The target is the TRAM domain of ribosomal protein uS12 methylthiotransferase RimO from Protochlamydia amoebophila.

Target sequence: KKMIGKKIAVVVEGYHPETELLMIGRHTGQCPDIDGQVLINDGRKVKAFGEIYTVEITDVADYDLVGHVI

Starting antibody Fv, with heavy (H:) and light (L:) chains each numbered sequentially: VH: EVQLQQSGPGLVKPSQTLSLTCAISGDSVSDIHRRWNWIRQSPSRGLEWLGRTYLQISWKNDYAVSVKSRITINPDTSKNQFSLQLNSVTPEDTAVYYCARSGPEYDDSGYVYGAAVWGQGTMVTVSS VL: QAVVTQPASVSGSPGQSITISCTGTSSDVLSYKTVSWYQQHPGKAPKLIIYEASKRASGISYRFSGSKSGNTASLTISGLQAEDEANYYCSSLTKKISFGGGTKVTVL

Predicted complex (target, then binder):
């Protein structure tokens, strides 16, 4: 909840296994209160998986952060 | 403008391997947002998706169950192409073969989830 | 494996509207994000006309419209013209692309 609006570093790992409408990633440990994955609903700027991108967090869904690559 | 140009022989003998190539211009075969498909069409079976190749961390393939034991789809990043090999063909493999680009692509209005770009088609006849 | 079904043929007179249905076998087969329609004239590759169930592809006439209700998607062609005579295919993307059997549209 307090993460909404924050911009964090995320390793973008690939598409969500359930839907190609989402990508998934993991933050690089700059968010010590969060241990879940980051769901990316706009990954247009991603050029390669396994790379770090800045993600703006726009929502929280259960234990996951939700955002888009900036 | 993205274009897909197909090449390969139009006549293949039974039990041999059907091989086709799809050359890509205006796009990259290694774009992680794209899926590179082979689809065939015959009067008896209509449009039939055969499989796709695409890049994530590594190259991935998905194949239709009906051809899974006989099909290979490979990217060639140096030539910006992808290929189809279908082994042990029979006359039932006679069809027009298409390559097509699809994927969860973004545009101003949302996702483009269908196959928006198709090759010209290659008629392949399997006959002795 | 998911199956999508279309009628084999639909006919109409010039100027009329026709509708082609596309029905999936489960609710997960037809999501409006994954439904597309293709037009194919003889000897040509299929042409994407509708994606995301209702969005027209670039350059496609406003006479073509798509919708989805429940597990059924529909393509409507209004103001039917001779050049609309073609085969029309719906598709659904799950972990693969599933095509319907196609609908031959005849303009009387």
């Amino acid at each position: 909840k307090k993460m909404i609006g924050k911009k964090i570093a995320v390793v973008v790992e690939g598409y969500h296994p359930e839907t190609e409408l989402l990508m998934i990633g993991r933050h690089t440990g700059q968010c010590p209160d969060i241990d879940g994955q980051v769901l990316i609903n706009d990954g247009r700027k991603v050029k390669a998986f396994g790379e770090i991108y800045t993600v703006e967090i726009t929502d929280v869904a259960d234990y996951d952060l939700v955002g888009h690559v900036i | 403008e993205v274009q897909l140009q197909q090449s390969g022989p139009g006549l293949v003998k039974p039990s041999q391997t059907l091989s086709l190539t799809c050359a890509i211009s205006g796009d990259s075969v290694s774009d992680i947002h794209r899926r590179w498909n082979w689809i065939r069409q015959s009067p008896s079976r209509g449009l039939e998706w055969l499989g796709r190749t695409y890049l994530q961390i590594s190259w991935k393939n998905d194949y239709a169950v009906s051809v899974k034991s006989r099909i290979t789809i490979n990217p060639d990043t140096s030539k910006n192409q992808f290929s189809l090999q279908l082994n042990s063909v029979t006359p039932e493999d006679t069809a027009v073969y298409y390559c097509a680009r699809s994927g969860p692509e973004y545009d101003d209005s949302g996702y483009v989830y269908g196959a928006a770009v198709w090759g010209q088609g290659t008629m392949v006849t399997v006959s002795s | 494996q998911a199956v999508v079904t279309q009628p084999a043929s639909v006919s109409g007179s010039p100027g009329q509207s026709i509708t082609i249905s596309c029905t999936g076998t489960s609710s997960d087969v037809l999501s409006y994000k994954t439904v597309s329609w293709y037009q194919q004239h003889p000897g040509k590759a299929p042409k994407l006309i509708i994606y995301e169930a209702s969005k027209r592809a670039s350059g496609i006439s406003y006479r073509f419209s798509g919708s989805k209700s429940g597990n059924t998607a529909s393509l409507t062609i209004s103001g039917l013209q001779a050049e609309d005579e073609a085969n029309y295919y719906c598709s659904s993307l799950t972990k693969k692309i599933s095509f319907g059997g196609g609908t031959k549209v005849t303009v009387l």

All structures and binding outcomes here are computed predictions, not measurements.

## Round 1: H:Tyr113

Is H:p.Tyr113Arg likely to reinforce the interaction with the target?

No, predicted binding stays about the same, and the starting design remains the running best. In CDR-H3, tyrosine lies against target Glu20 and Leu21. Arginine keeps only Leu21 and forms no salt bridge with Glu20, despite their opposite charges. Nearby, H:Tyr111 loses its hold on target Leu21.

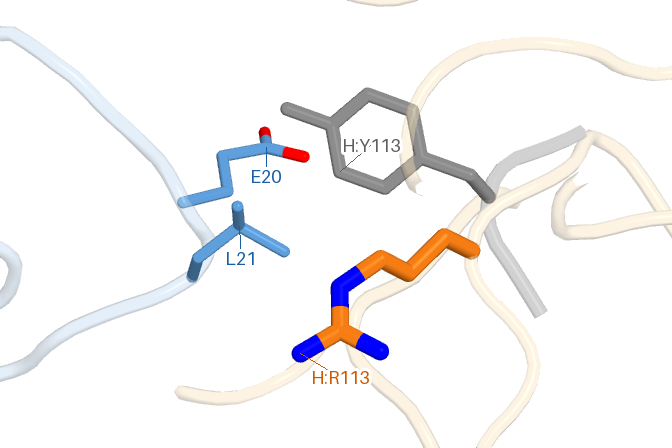
H:p.Tyr113Arg, with the old side chain in gray, the new one in orange, and target Glu20 and Leu21 in blue. Each close-up shows one of several predicted models, with close polar atoms joined by dashes; the description keeps to bonds found in a majority of the models.

## Round 2: H:Arg35 and H:Tyr111

How does H:p.Arg35Lys with H:p.Tyr111Gln compare with the running best in predicted affinity?

It matches closely and is not kept. In CDR-H1, lysine preserves the positive charge, the salt bridge to target Glu20 and the contact with Tyr15. In CDR-H3, glutamine gives up tyrosine's hydrogen bonds to the target backbone at Leu21 and Asn41, and only grazes Asn41 and Asp42. New contacts, H:Ile57 with target Gly50 and L:Leu93 with target Glu20, may offset the loss.

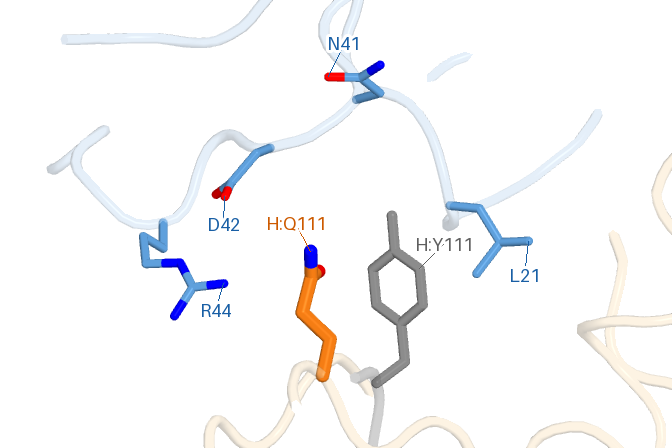
H:p.Tyr111Gln beside target Leu21, Asn41, Asp42 and Arg44.

## Round 3: H:Tyr113

H:p.Tyr113Trp would impair recognition of the target. True?

Not true; predicted recognition holds steady, and the running best stands. Tryptophan covers target Glu20 and Leu21 as tyrosine does, so the larger ring appears to fit without adding anything useful.

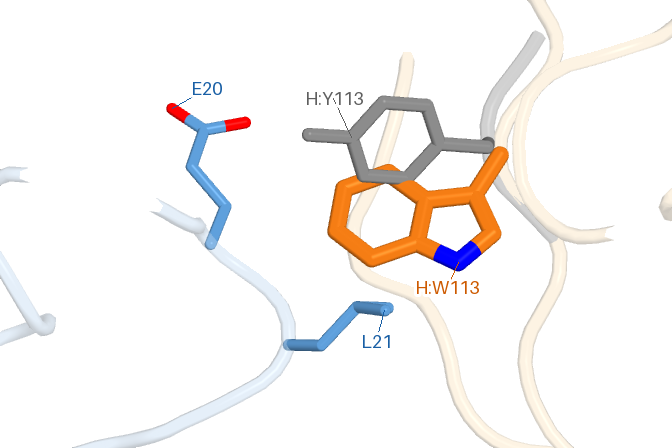
H:p.Tyr113Trp beside target Glu20 and Leu21.

## Round 4: H:Ala116

Is H:p.Ala116Met likely to strengthen the interaction?

Yes, predicted binding improves, and the replacement enters the running best. Neither alanine nor methionine makes steady contact with the target from this CDR-H3 position, but H:Gln56 now meets target Tyr15. The longer hydrophobic side chain may act indirectly, by changing how the binder's loops sit.

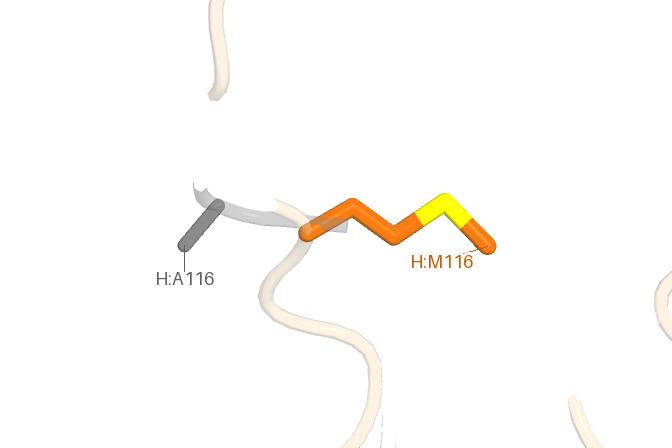
H:p.Ala116Met, with no target residue near enough to draw.

## Round 5: L:Lys33

Where does L:p.Lys33Arg stand against the running best in predicted affinity?

It is about level, so lysine stays. Both long, positive side chains rest against target Leu21 from CDR-L1, and leucine's nonpolar side chain offers no partner for arginine's extra hydrogen-bond donors. The contact of H:Gln56 with target Tyr15 disappears at no evident cost.

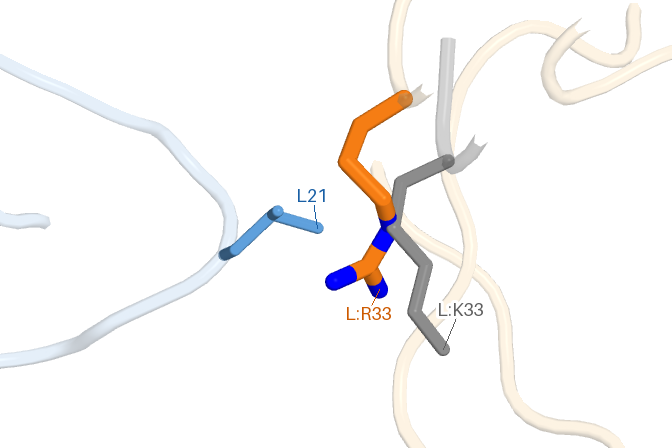
L:p.Lys33Arg beside target Leu21.

## Round 6: H:Ala115

Is it true that H:p.Ala115Met would impair recognition?

True, predicted recognition is severely impaired, and the variant is set aside. This CDR-H3 position has no stable target contact before or after. Elsewhere, H:Tyr106 loses target Asp42 and H:Gln56 loses target Tyr15, which suggests that the added bulk disturbs the loop in its present sequence.

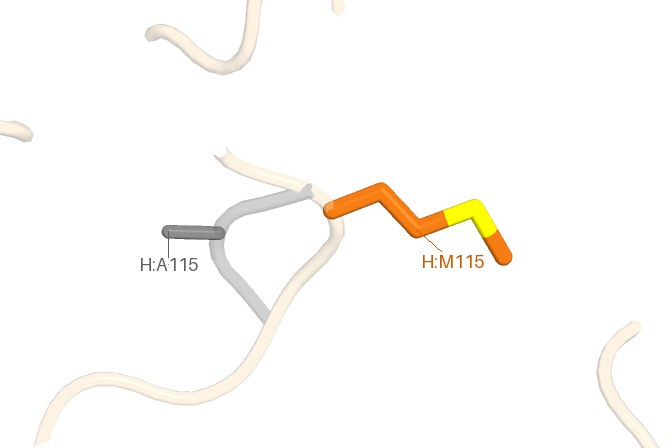
H:p.Ala115Met, with no target residue within drawing range.

## Round 7: H:Gly114 and H:Ala115

Are H:p.Gly114Leu and H:p.Ala115Met together likely to reinforce the interaction?

Yes, modelled binding improves, and both join H:Met116 in the running best. Neither position engages the target steadily, before or after. H:Tyr111 gains a hydrogen bond to the backbone of target Gly43, and H:His33 trades contact with target Arg44 for Tyr15, which H:Arg35 and H:Gln56 release.

The same methionine is costly alone in round 6, so its effect seems to depend on its neighbor. Leucine is not tested alone, and the gain belongs to the pair.

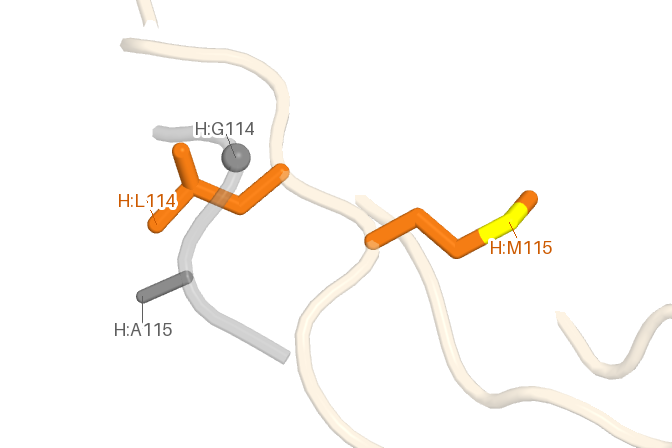
H:p.Gly114Leu and H:p.Ala115Met, with no target residue close enough to show.

## Round 8: H:Arg52 and H:Pro104

How does the predicted affinity of H:p.Arg52Gln with H:p.Pro104Asp compare with the running best?

It falls far short, and both are dropped. In CDR-H2, neutral glutamine loses arginine's salt bridge to target Glu20. In CDR-H3, aspartate keeps proline's contact with target Tyr15 and adds a hydrogen bond to it. Removing a positive charge and adding a negative one near Glu20 plausibly outweighs that bond, though the replacements cannot be judged separately.

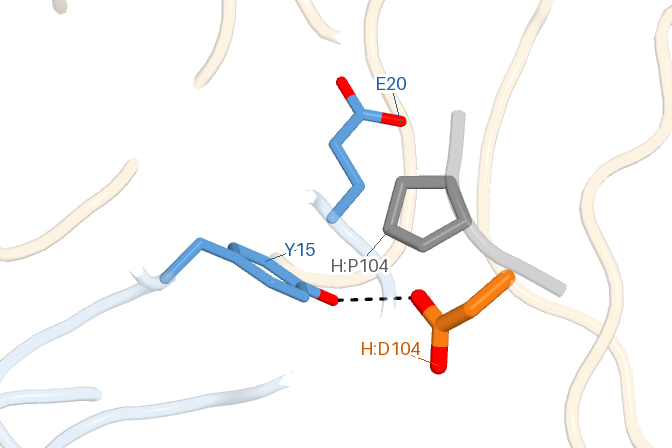
H:p.Pro104Asp beside target Tyr15 and Glu20.

## Round 9: H:Ser102 and L:Tyr32

H:p.Ser102Gly with L:p.Tyr32Arg would impair recognition. True?

Not true; recognition is predicted to improve, and both are carried forward. These positions, in CDR-H3 and CDR-L1, lack steady target contacts in either form. H:Pro104 gains contact with target Glu20, while other contacts lapse, including that of L:Lys33 with target Leu21. The contacts do not clearly explain the gain, and neither replacement can be credited alone.

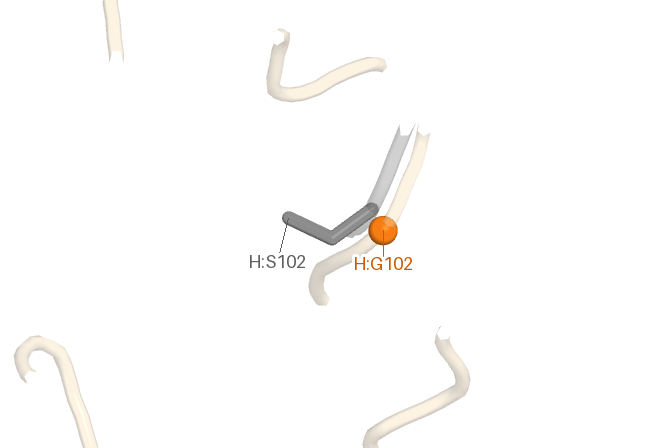
H:p.Ser102Gly, with no target residue near enough to draw.

## Round 10: H:Val112 and H:Tyr113

Is the interaction likely to be reinforced by H:p.Val112Leu with H:p.Tyr113Asn?

No, it is predicted to weaken greatly, and the running best stands. Leucine, like valine, only brushes target Leu21. H:Tyr113 by now hydrogen-bonds to target Glu20 as well as lying against Glu20 and Leu21, and asparagine loses all of this. It may lack the reach that arginine and tryptophan have, although the change at H:Val112 could also contribute.

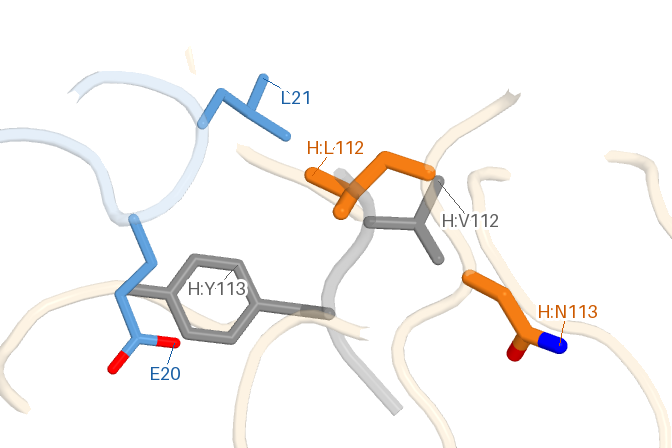
H:p.Tyr113Asn and H:p.Val112Leu near target Glu20 and Leu21, with the old binder laid onto the new pose.

## Round 11: H:Tyr106

How does H:p.Tyr106Glu fare against the running best in computed affinity?

It falls well below and is discarded. This CDR-H3 tyrosine spans target Asp42 and Arg44. Glutamate makes a salt bridge with Arg44 but loses Asp42, and hydrogen bonds from H:Gln56 and H:Tyr111 to the target backbone disappear. A neutral ring probably suits this patch of mixed charge better than a carboxylate that Asp42 can repel.

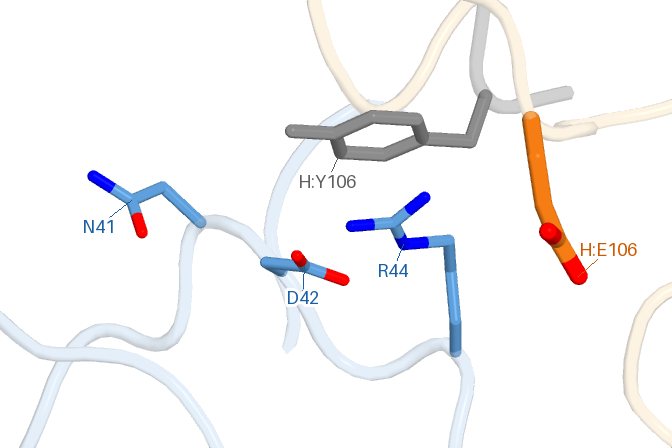
H:p.Tyr106Glu beside target Asn41, Asp42 and Arg44.

## Round 12: H:Ile32 and H:His33

Is it true that H:p.Ile32Val with H:p.His33Ile would impair recognition?

True, predicted recognition suffers badly, and neither is kept. In the running best's CDR-H1, isoleucine lies along target Val46 to Phe49, while histidine hydrogen-bonds to target Tyr15 and the backbone of Val46. Valine is shorter, and an isoleucine side chain cannot make histidine's bonds. Either could matter, but the variant cannot be placed reliably on the target, so its contacts are unknown.

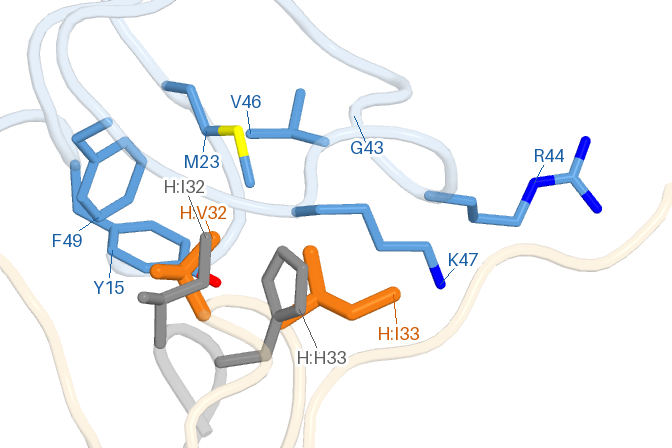
H:p.Ile32Val and H:p.His33Ile with target residues including Tyr15, Val46, Lys47 and Phe49.

## Round 13: H:Arg35 and H:Tyr111

Are H:p.Arg35Lys and H:p.Tyr111His likely to strengthen the interaction?

No, modelled binding is much weaker, and the pair is rejected. Lysine retains the salt bridge to target Glu20. Histidine keeps tyrosine's hydrogen bond to the target backbone at Gly43 and adds one at Leu21, but no longer touches Tyr15. H:His33 also loses its bond to target Tyr15, and H:Tyr106 loses target Asp42.

Lysine is tolerated in round 2, but with a different partner and background, so histidine cannot take the blame alone.

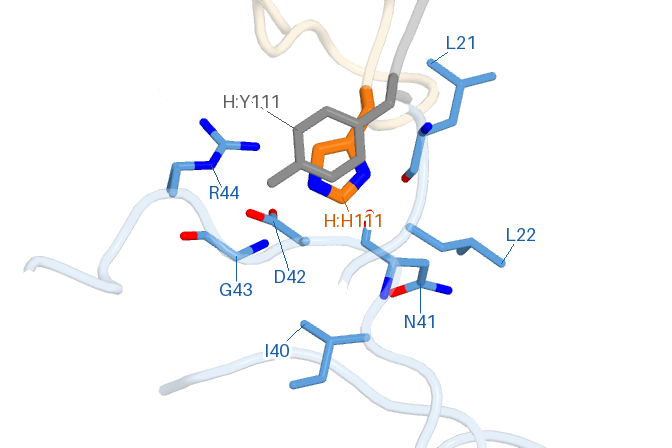
H:p.Tyr111His with target residues including Leu21, Asn41, Asp42 and Gly43.

## Round 14: H:Val112

How does H:p.Val112Phe compare with the running best in expected affinity?

It trails by a wide margin, so valine stays. Both side chains merely skim target Leu21, and no other contact changes, so the contacts leave the loss unexplained. The ring may be too bulky for this part of CDR-H3.

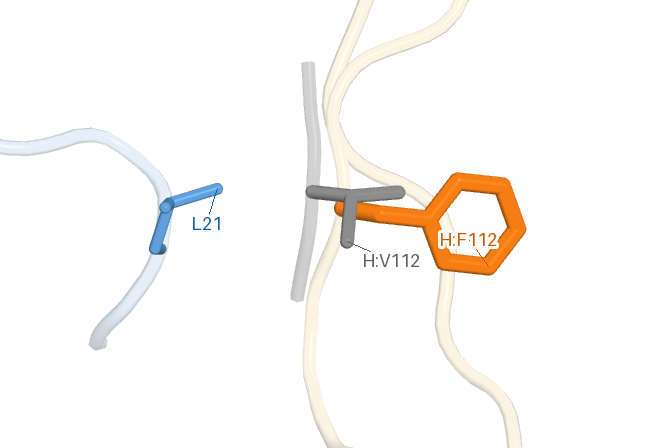
H:p.Val112Phe beside target Leu21.

## Round 15: H:Ile32 and H:Pro104

H:p.Ile32Leu with H:p.Pro104Leu would impair recognition. True?

True, predicted recognition drops sharply, and both are discarded. Leucine changes the branching of the side chain that fits against target Val46 to Phe49, and replaces the rigid proline beside target Tyr15 and Glu20. Shape or loop stiffness could be responsible, but there is no dependable model of this complex to decide.

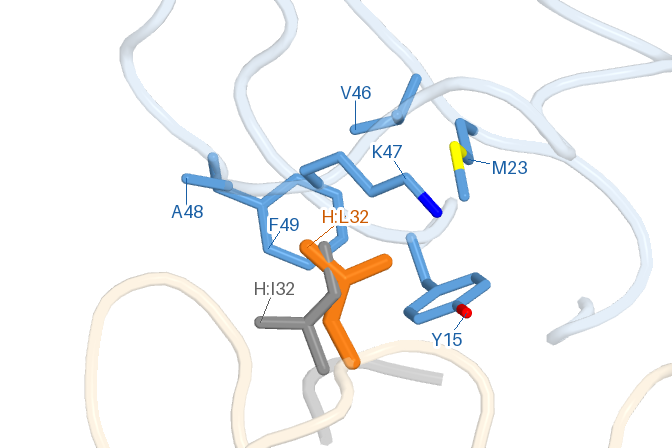
H:p.Ile32Leu with target residues including Val46, Lys47, Ala48 and Phe49.

## Round 16: H:Leu55 and H:Val112

Is H:p.Leu55Lys with H:p.Val112Phe likely to reinforce the interaction?

No, predicted binding is heavily undermined, and the running best is unchanged. In CDR-H2, lysine loses leucine's faint touch on target Phe49, while phenylalanine again only grazes target Leu21. H:Ile57, H:Pro104 and H:Tyr111 lose target Gly50, Glu20 and Tyr15, respectively. Phenylalanine alone is very costly in round 14, so all that can be said of lysine is that it brings no rescue.

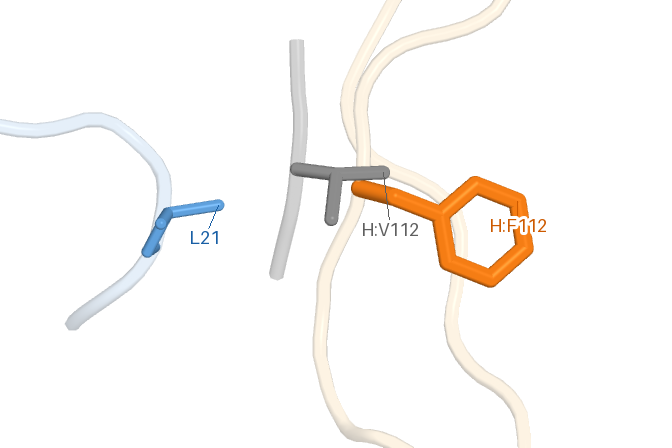
H:p.Val112Phe next to target Leu21.

## Round 17: H:His33

Where does H:p.His33Phe stand against the running best in predicted affinity?

It lies far behind and is not kept. Phenylalanine is aromatic but lacks the ring nitrogens with which histidine bonds to target Tyr15 and the Val46 backbone. As in round 12, no reliable binding arrangement emerges, which suggests that this position needs hydrogen bonding more than hydrophobic bulk.

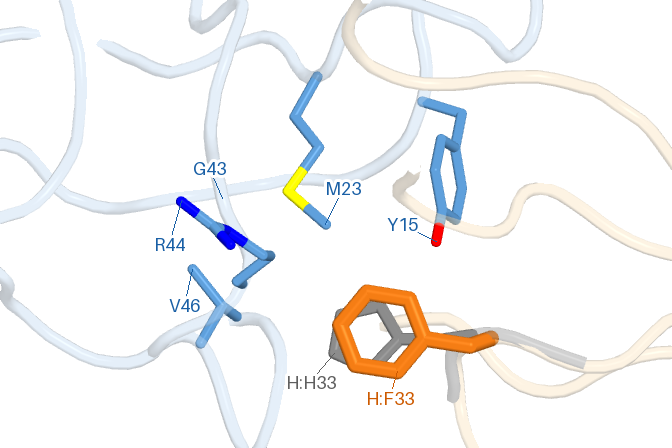
H:p.His33Phe with target Tyr15, Met23, Gly43, Arg44 and Val46.

## Round 18: H:Ile32 and H:Tyr111

Is it true that H:p.Ile32Val with H:p.Tyr111Phe would impair recognition?

True, predicted recognition is much poorer, and neither is retained. Valine still reaches target Lys47 and Phe49 but loses Val46 and Ala48. Phenylalanine sits against target Tyr15, Leu21, Met23 and Gly43, but loses Asn41 and, lacking a hydroxyl, the hydrogen bond to the Gly43 backbone. Each replacement trims away a small group, and either could account for the decline.

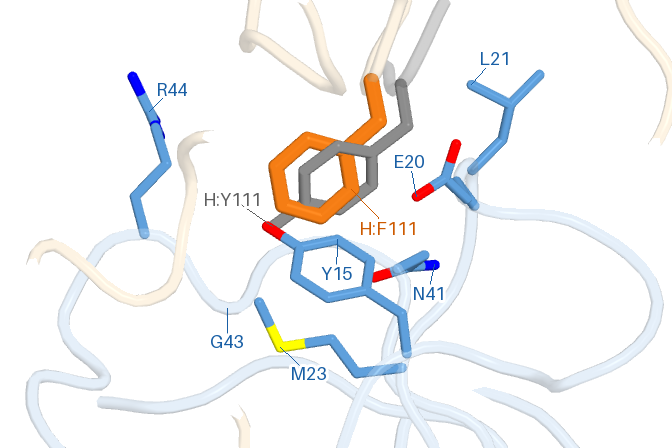
H:p.Tyr111Phe with target residues including Tyr15, Leu21, Met23, Asn41 and Gly43.

## The overall best design

The best design comes from round 9 and carries H:p.Ser102Gly, H:p.Gly114Leu, H:p.Ala115Met, H:p.Ala116Met and L:p.Tyr32Arg. It is predicted to bind far better than the start, with a confidently modelled interface.

Final sequence: VH: EVQLQQSGPGLVKPSQTLSLTCAISGDSVSDIHRRWNWIRQSPSRGLEWLGRTYLQISWKNDYAVSVKSRITINPDTSKNQFSLQLNSVTPEDTAVYYCARGGPEYDDSGYVYLMMVWGQGTMVTVSS VL: QAVVTQPASVSGSPGQSITISCTGTSSDVLSRKTVSWYQQHPGKAPKLIIYEASKRASGISYRFSGSKSGNTASLTISGLQAEDEANYYCSSLTKKISFGGGTKVTVL

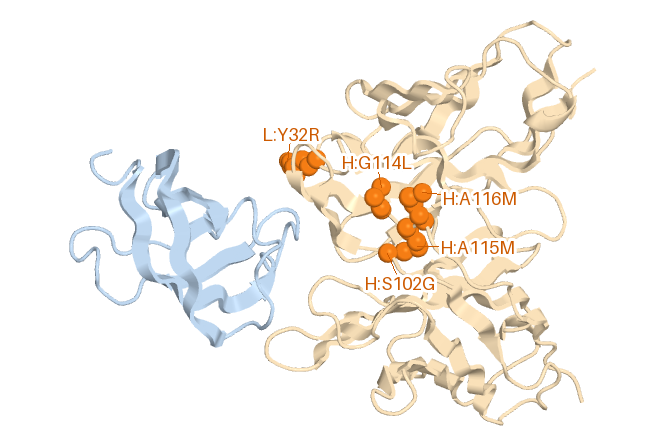
The final complex, with the target in pale blue, the binder in pale orange and side chains that differ from the start as orange spheres.

## What the target wants

The predictions favor an interface carried mainly by the heavy chain. They prefer isoleucine at H:32 along target Val46 to Phe49, and hydrogen-bonding histidine at H:33 for target Tyr15 and the Val46 backbone. Target Glu20 is best met by positive side chains at H:35 and H:52, with H:Pro104 alongside.

They also favor tyrosine at H:106 across target Asp42 and Arg44, tyrosine at H:111 bonded to the target backbone, and a side chain at H:113 long enough to reach target Leu21. H:Gln56 and H:Ile57 cover target Phe49, and L:Lys95 bonds to the backbone of target Pro17.

The predictions argue against nonpolar replacements for H:His33, glutamate at H:106 and extra bulk at H:112. Paired replacements also cast doubt on reshaping H:Ile32 or making the binder less positive near target Glu20. Every predicted gain comes from positions without steady target contact, mostly in CDR-H3, so the favored approach is to preserve the contacting side chains and vary their neighbors, both singly and in combination.